Side-chain changes in an antibody Fv against a Eubacteriales protein

The target was an immunoglobulin-like domain-containing protein from Eubacteriales.

Target sequence: MAVQSVEGTKITVHINYSADDPAIFGADYILEIKKGQKWYSLPVKDGIMFTSIGYQLKKGDSLPWSTDFEILYGKLSAGHYRIIKSFRIEPQQETSKEYFISAEFLIS

Starting Fv, numbered sequentially along each of its heavy and light chains: VH: EVKLQESGPGLVAPSQSLSITCTVSGFSLTDYDVNWVRQPPGKGLEWLGMINYKGKTLYNSALKSRLSISKDNSKSQVFLKMNSLQTDDTARYYCARTGVIPNSADRDYWGQGTSVTVSS VL: DIELTQSPASLAVSLGQRATISCRASKSVRIDDDEMLFWYQQKPGQPPKLLIYLASNRASGVPDRFWGSGSGTDFTLNIHPVEEEDAATYYCQHQGRTQHTFGAGTKLEIK

Co-folded model of the target and the binder:
């Protein structure tokens, strides 16, 4: 996953999926800010939640995914950030495993 | 195999509190969001609130001051508490599992609901 | 909060004809690239059942005679041909970031 663009408070990432097993990811994401050598979670606005929508990935898929982070995180100050998304392989199995991917970006 | 079942008190006096337990099986509460919905007799559906797979909650703004939703992942139980009941809180109360995947055409799962009557 | 207005409140349709049910939102239900609008069927004595997710996609096991359309604020559920088992109340629903909302429902009767 890589950041494709940041336009105001809208971020677009590009996702490439090459694994054989199908996977899903949701609308949920986490933003973190880098301070020194460490990453810190950003506060999320109260009373706002991610939707329950899922997106399926199959081998060979290559697609953009976009969100407007202002709704959950407000405007971001200048800094070094990353967006973190999770995905799960074989949803509806008795035990699914969660995997995390991230991409870094700058706010100037 | 996916099943949700509500268990509640049936009859509650006005001004008292309601507690309903949703017991789930066939899936993990760490993987799915659960919603609470009620339906007064002969009337439409009203969303009460939800608890997401990570344990965060969201409430119907008109009822927020009276509602509390929580869960115990290890017991596969979701809890609804509502305070200060009035007669217009008489309804069938449902819990439901949500989460849709485009192009994978999944389905929702609902409990049968539990009837709650608020009467003196 | 988004308000949903369903129309009509009830309708009677002959077997084999088309039923069309409208749902209008007070503002756009689009979140990112998804129309967060859903249709449910409820028969007497039963819990609701999901028919249509994300405005136009049929849920698992839903026959092709049901389809949804629309975007932004104006949505429809169509049933054609109408069959006896379709006698039910139909609800639209928005699933948002701050609240979920049901429409008031539309009762479908078979003439």
């Amino acid at each position: 996953m890589a950041v494709q663009s940041v336009e105001g408070t809208k971020i677009t990432v590009h996702i490439n999926y090459s694994a054989d097993d199908p996977a899903i990811f949701g609308a949920d994401y986490i933003l973190e800010i880098k301070k020194g050598q460490k990453w810190y979670s950003l506060p999320v606005k109260d009373g706002i939640m991610f939707t329950s929508i899922g997106y399926q990935l199959k081998k060979g898929d290559s697609l953009p995914w976009s969100t407007d982070f202002e709704i959950l995180y407000g405007k971001l100050s200048a800094g070094h950030y990353r967006i973190i998304k999770s995905f799960r392989i074989e949803p509806q199995q008795e035990t699914s495993k969660e995997y995390f991917i991230s991409a870094e970006f700058l706010i100037s | 195999e996916v099943k949700l079942q509500e268990s509640g008190p049936g009859l509650v006096a006005p001004s008292q509190s309601l507690s309903i337990t949703c017991t789930v099986s066939g899936f993990s509460l760490t993987d799915y969001d659960v919603n609470w919905v009620r339906q007064p007799p002969g009337k439409g559906l009203e969303w009460l609130g939800m608890i997401n797979y990570k344990g965060k909650t969201l409430y119907n703004s008109a009822l927020k001051s009276r509602l509390s939703i929580s869960k115990d992942n290890s017991k596969s139980q979701v809890f609804l508490k509502m305070n200060s009941l009035q007669t217009d809180d008489t309804a069938r109360y449902y819990c439901a599992r949500t989460g849709v995947i485009p192009n994978s055409a999944d389905r929702d799962y609902w409990g049968q609901g539990t009837s709650v009557t608020v009467s003196s | 909060d988004i308000e949903l207005t369903q129309s009509p409140a009830s309708l009677a349709v002959s077997l084999g004809q088309r039923a069309t049910i409208s749902c209008r939102a007070s503002k756009s239900v689009r979140i990112d690239d998804d129309e967060m609008l859903f249709w449910y069927q409820q028969k007497p004595g039963q819990p609701p059942k999901l028919l249509i997710y994300l405005a136009s996609n049929r849920a698992s096991g839903v026959p092709d005679r049901f389809w949804g359309s629309g975007s932004g604020t104006d949505f429809t559920l169509n049933i054609h041909p109408v069959e006896e088992e379709d006698a039910a109340t139909y609800y639209c629903q928005h699933q948002g970031r701050t609240q979920h909302t049901f429409g008031a429902g539309t009762k479908l009767e078979i003439k």

Every structure and binding outcome here was computed, and none was measured.

Design 1. Put simply, light D34->H made the binder stick more tightly than the starting design in the prediction. In CDR-L1, both aspartate and histidine lay against target I53 and hydrogen-bonded to target Y55, while light L54 loosened its contact with target I53. Shedding a negative charge beside a hydrophobic patch may have helped, but the contacts alone did not explain the gain. This design became the current lead.

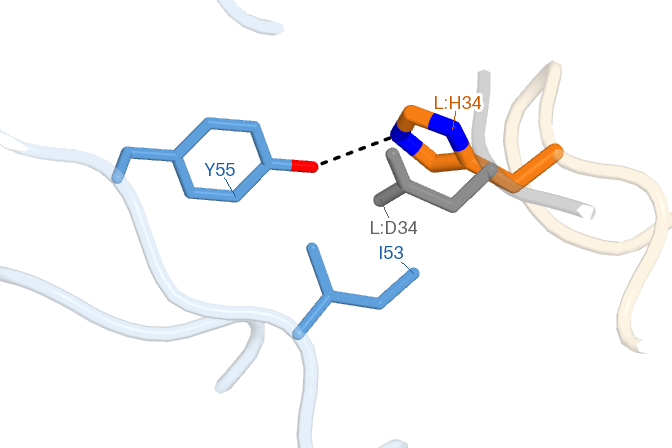
Light D34->H beside target I53 and Y55, with the old side chain gray, the new one orange and target residues blue. Only one of the repeated predictions is pictured each time, with dashes for its possible hydrogen bonds; the description keeps to bonds found in a majority of the models.

Design 2. Carrying heavy D33->L and Y53->F, the binder was predicted to be far weaker than the current lead. Leucine in CDR-H1 rested against target S52 but could not keep the aspartate's hydrogen bond to it. Phenylalanine in CDR-H2, lacking tyrosine's hydroxyl, lost the hydrogen bond to target D28 and only grazed that residue and target R88. Either polar loss could have mattered, and both changes were dropped.

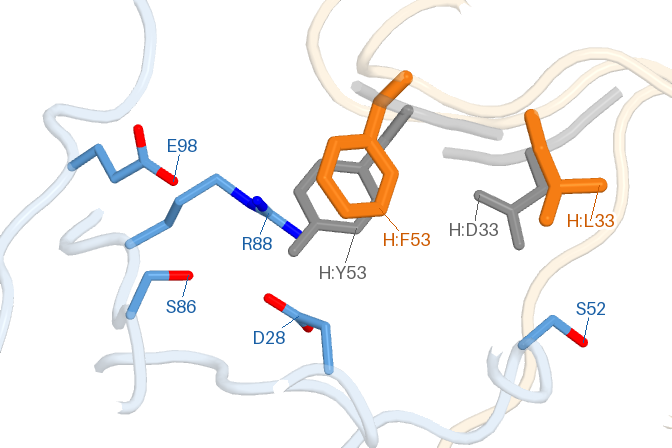
Heavy Y53->F and D33->L with target D28, S52 and R88.

Design 3. Heavy N52->T with light D32->E versus the current lead: the advantage in predicted binding went to the lead, which stayed. Threonine in CDR-H2 still touched target M49, and the longer glutamate in CDR-L1 kept the hydrogen bonds to target T67 and the D68 backbone. Heavy M50, however, lost contact with target M49, a possible cost that could not be assigned to either change.

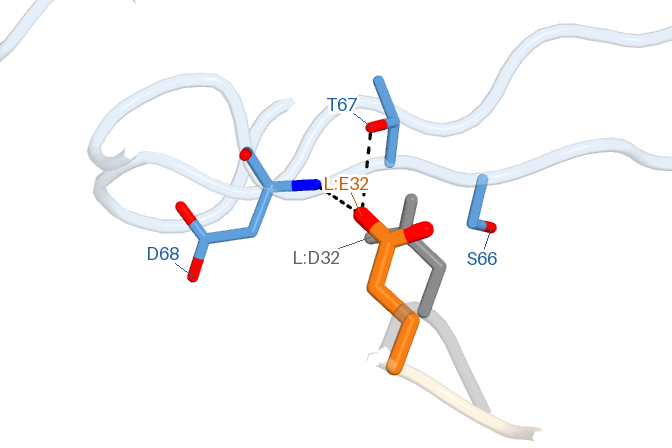
Light D32->E beside target S66, T67 and D68.

Design 4. Once light D32->N was introduced, the modelled binder held the target far more loosely than the current lead did. Aspartate had hydrogen-bonded to target T67 and the D68 backbone, whereas asparagine merely brushed that stretch. The two are similar in size, so the site probably favored a charged carboxylate as its hydrogen-bond acceptor. The aspartate was retained.

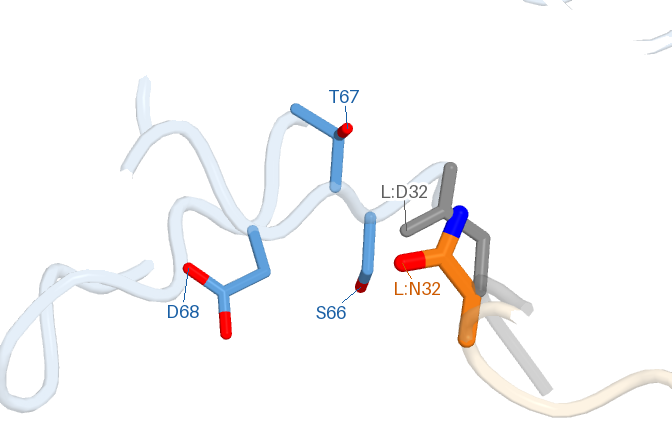
Light D32->N beside target S66, T67 and D68.

Design 5. Together, heavy Y32->F, Y53->F and P102->G with light L54->S made the predicted grip weaker than the current lead's. Heavy F53 still met target D28, but without a hydrogen bond, and glycine in CDR-H3 gave up proline's contact with target I53. Heavy F32 and light S54 lost faint contacts with target E90 and I53, respectively. No single loss could be blamed, and the set was discarded.

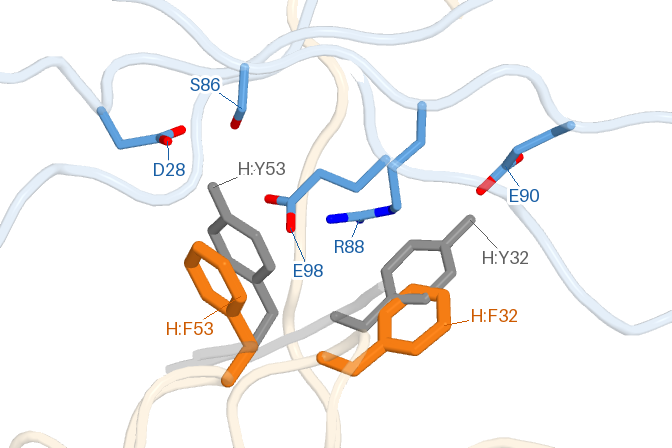
Heavy Y53->F and Y32->F with target D28, R88 and E90.

Design 6. Carrying heavy L58->Y and light I31->A, D32->Y and L54->V, the binder was expected to be far weaker than the current lead. Heavy L58 had leaned on target M49, light I31 on target T51, and light L54 faintly on target I53. The variant could not be placed reliably, so its contacts were unknown. Losing the light D32 carboxylate was a plausible cause, given design 4. Nothing was carried forward.

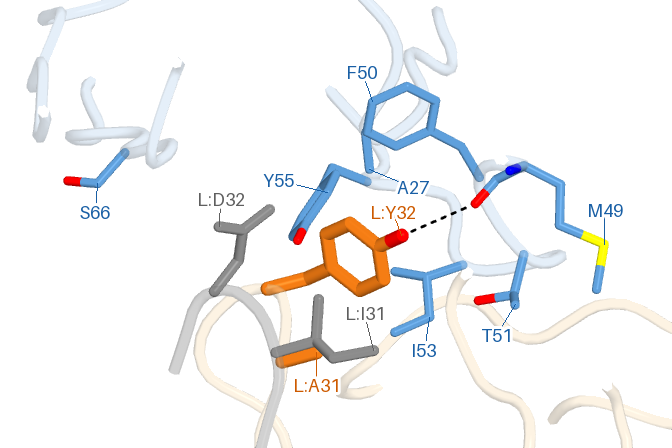
Light D32->Y and I31->A with target T51, I53, Y55 and S66.

Design 7. Heavy K54->T versus the current lead was about a tie in predicted binding. The CDR-H2 lysine had formed a salt bridge with target E98. The short, neutral threonine found no lasting partner, and heavy Y53 also sat less snugly against target D28. The bridge apparently added little, as is common for charge pairs exposed to water. The lead was unchanged.

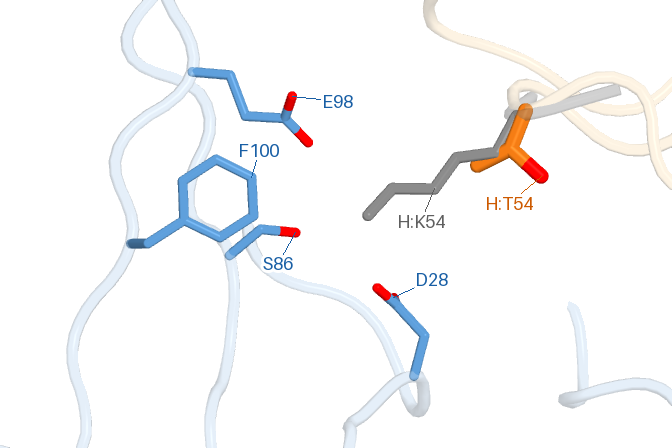
Heavy K54->T with target D28 and E98.

Design 8. With heavy D31->T, Y53->T, T98->E and G99->A in place, the binder was predicted to bind far more loosely than the current lead. Heavy T31 lost the salt bridge to target R88 and the hydrogen bond to target S96, and heavy T53 no longer reached target D28. In CDR-H3, heavy E98 lost threonine's hydrogen bond to target S52, and heavy A99 made no stable contact. The backbone bond to target G54 moved from heavy V100 to I101, suggesting a shifted loop. All four changes were dropped.

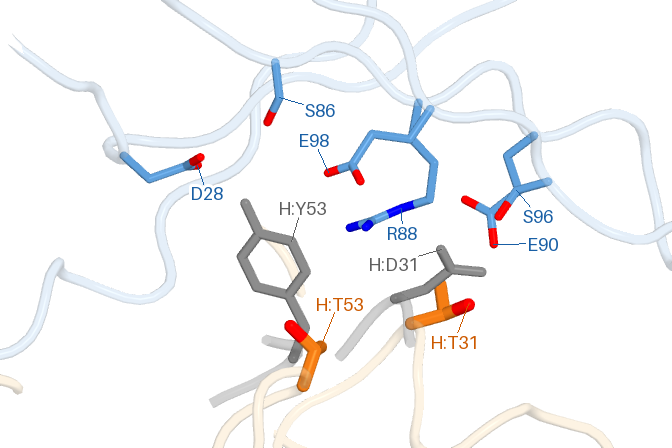
Heavy D31->T and Y53->T with target D28, R88, E90 and S96.

Design 9. In short, heavy D31->N and Y53->K with light D33->L and L54->R made the binder stick far less tightly than the current lead in the prediction. The changes removed acids that had paired with target R88 and K10, and put positive charges where the old side chains had met target D28 and I53. No dependable bound structure emerged to show which mattered, and the lead stood.

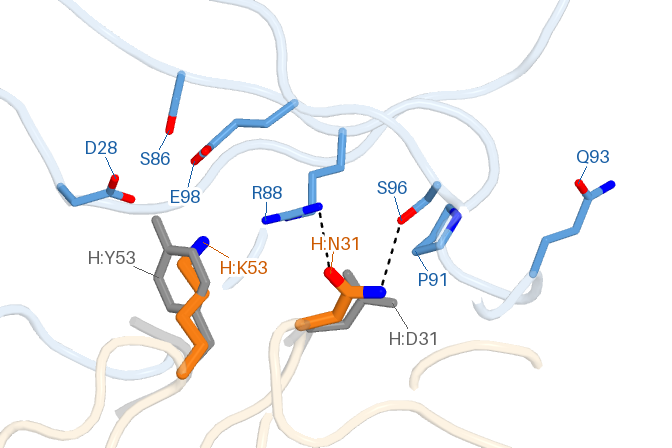
Heavy D31->N and Y53->K with target D28, R88 and S96.

Design 10. Carrying light D33->Q, the binder was predicted to be much the same as the current lead. The CDR-L1 aspartate's salt bridge to target K10 disappeared, and glutamine only skimmed target Y55, W65 and S66. This acid therefore seemed dispensable, unlike its neighbor light D32. The change was not kept.

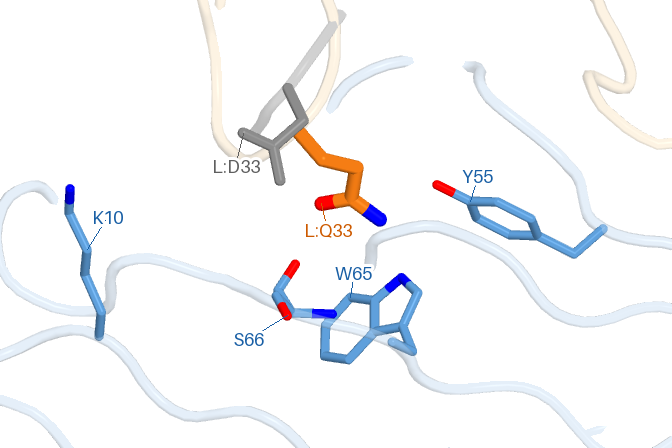
Light D33->Q with target K10, Y55, W65 and S66.

Design 11. Heavy D31->I, T98->L and P102->I with light R97->Y versus the current lead: the advantage in predicted binding went to the variant. Heavy I102 kept proline's contact with target I53, reached target Y55 and formed backbone hydrogen bonds with target G54 and Q56. Proline lacks a backbone NH, so replacing it plausibly helped CDR-H3 pair with this strand. Heavy I31 traded the salt bridge to target R88 for a hydrogen bond from its own backbone and removed a negative charge near target E90, while heavy L98 gave up the bond to target S52. In CDR-L3, light Y97 kept arginine's contacts with target I48 and I71, but held target M49 only through the backbone. Heavy T30 and S104 also engaged target S96 and Q56, respectively. No change could take sole credit, and all four entered the lead.

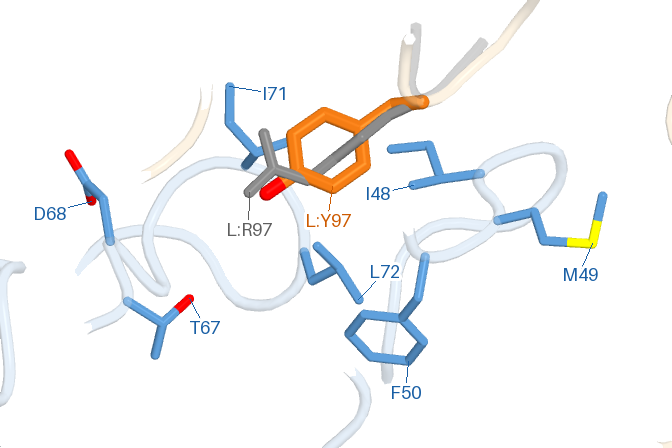
Light R97->Y with target I48, M49, I71 and L72.

Design 12. Once heavy Y53->K and A105->D were introduced, the modelled binder held the target more tightly than the current lead did. Lysine replaced tyrosine's hydrogen bond to target D28 with a salt bridge. Heavy I31 settled against target R88 and left target E90 and S96, and heavy T30 lost its hydrogen bond. Heavy position 105 in CDR-H3 made no lasting contact either way, so the lysine was the likelier contributor, though it was not tested alone. It had also appeared in design 9, where other changes may have masked a benefit. Both changes joined the lead.

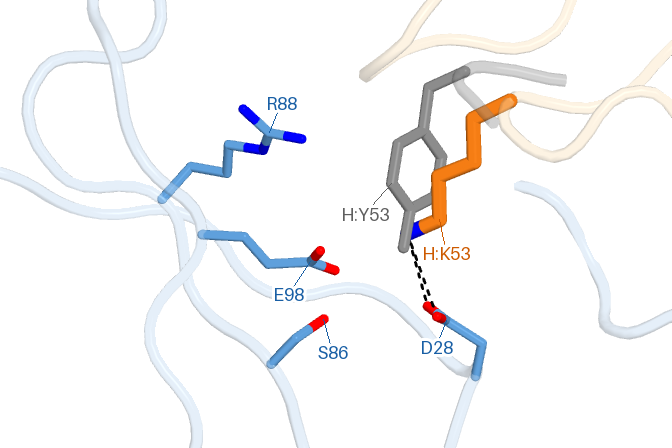
Heavy Y53->K with target D28, R88 and E98.

Design 13. Put simply, heavy V100->N made the binder stick less tightly than the current lead in the prediction. Asparagine preserved the backbone bond to target G54, added a hydrogen bond to the target S52 backbone, and touched target S52 and I53. These added contacts did not explain the decline. Stripping water from a polar amide, or losing valine's preference for an extended backbone, may have cost more than they returned. Valine stayed.

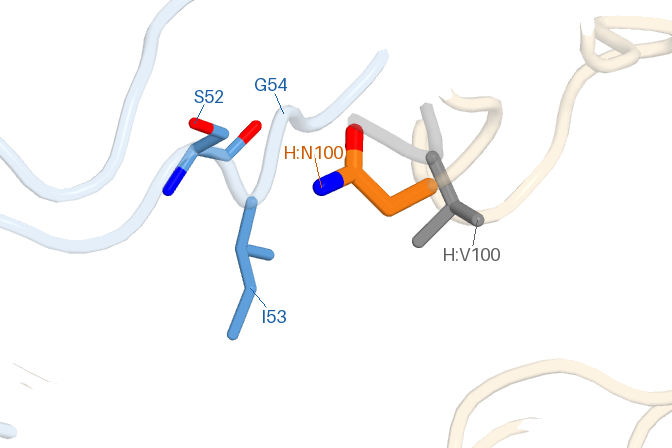
Heavy V100->N beside target S52, I53 and G54.

Design 14. Carrying light Y97->V, the binder was expected to bind about as well as the current lead. Valine lost contact with target L72 but still met target I48 and I71 and kept the backbone bond to target M49. Light H34 replaced light L54 against target I53. An aromatic ring thus seemed unnecessary here, although the lead kept its tyrosine.

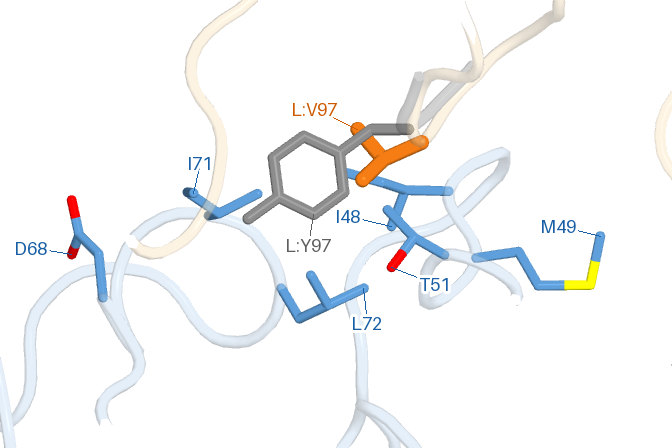
Light Y97->V with target I48, M49, I71 and L72.

Design 15. Heavy I31->F and V34->I versus the current lead came out roughly even in predicted binding. Phenylalanine stayed against target R88 and exchanged target P91 for S96 and E98, while heavy position 34 remained out of steady contact. Heavy Y32 moved from target I24 to hydrogen-bond with target R88, and heavy I101 took over at target I24. CDR-H1 appeared to rearrange without net benefit, and neither change was kept.

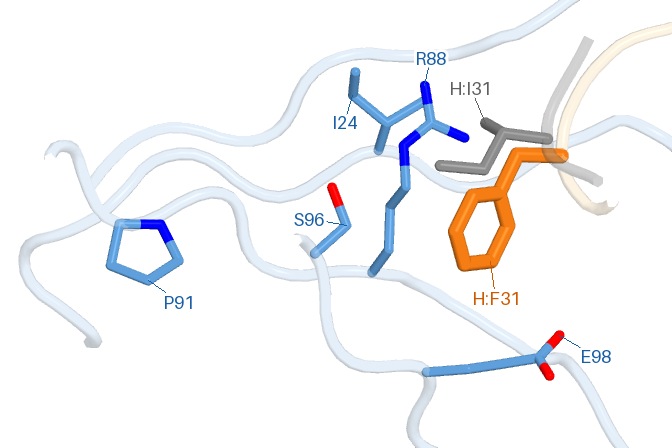
Heavy I31->F with target R88, P91, S96 and E98.

Design 16. With heavy D33->R and light D33->G, M36->E and Y97->R in place, the binder was predicted to bind far more loosely than the current lead. Heavy R33 hydrogen-bonded to the target F50 backbone instead of target S52, and light E36 lost methionine's hydrophobic contact with target I53. Light G33 lost the bridge to target K10, light R97 resumed its earlier contacts, and target E98 switched from heavy K54 to K53. Since light positions 33 and 97 had tolerated other changes, heavy R33 and light E36 were the likelier causes. The set was rejected.

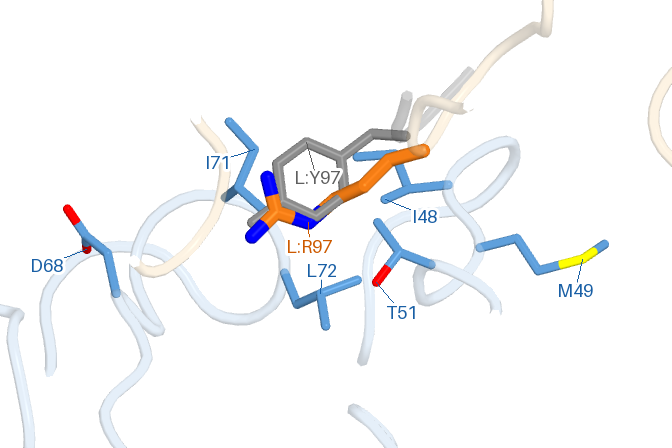
Light Y97->R with target I48, M49, I71 and L72.

The best overall was design 12, which had a confidently modelled interface and was predicted to bind far better than the start. It carried heavy D31->I, Y53->K, T98->L, P102->I and A105->D, with light D34->H and R97->Y.

Final sequence: VH: EVKLQESGPGLVAPSQSLSITCTVSGFSLTIYDVNWVRQPPGKGLEWLGMINKKGKTLYNSALKSRLSISKDNSKSQVFLKMNSLQTDDTARYYCARLGVIINSDDRDYWGQGTSVTVSS VL: DIELTQSPASLAVSLGQRATISCRASKSVRIDDHEMLFWYQQKPGQPPKLLIYLASNRASGVPDRFWGSGSGTDFTLNIHPVEEEDAATYYCQHQGYTQHTFGAGTKLEIK

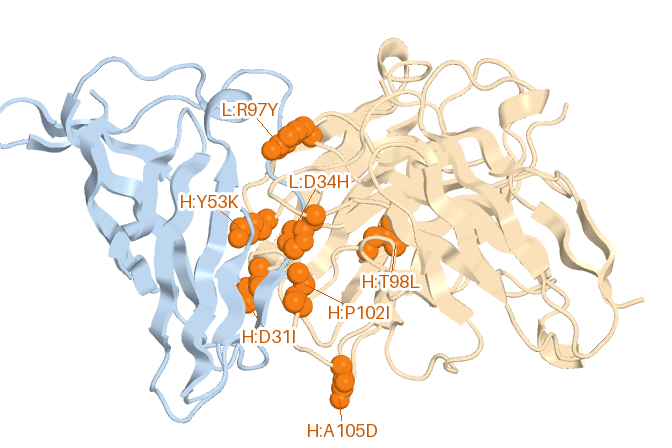
The whole final complex, with the target pale blue, the binder pale orange and side chains that differ from the start as orange spheres.

The predictions favored a binder that paired CDR-H3 with the target strand at G54 to Q56, using valine at heavy 100 and isoleucines at heavy 101 and 102. They favored nonpolar cover for target M49, T51 and I53, supplied in part by heavy M50 and L58 and light I31 and M36, with histidine rather than aspartate at light 34. At light 97, tyrosine or valine served against target I48 and I71 while the backbone bonded to target M49.

The clearest polar preference was for aspartate at light 32, facing target T67 and D68. On the weaker evidence of combined changes, the predictions also favored aspartate at heavy 33 for target S52, lysine at heavy 53 for target D28, and a hydrophobic residue at heavy 31 beside target R88. The salt bridges from heavy K54 and light D33 each appeared optional. The changes to avoid were asparagine at light 32 or heavy 100 and, less certainly, a charge at light 36 or a side chain at heavy 53 that made no polar bond to target D28.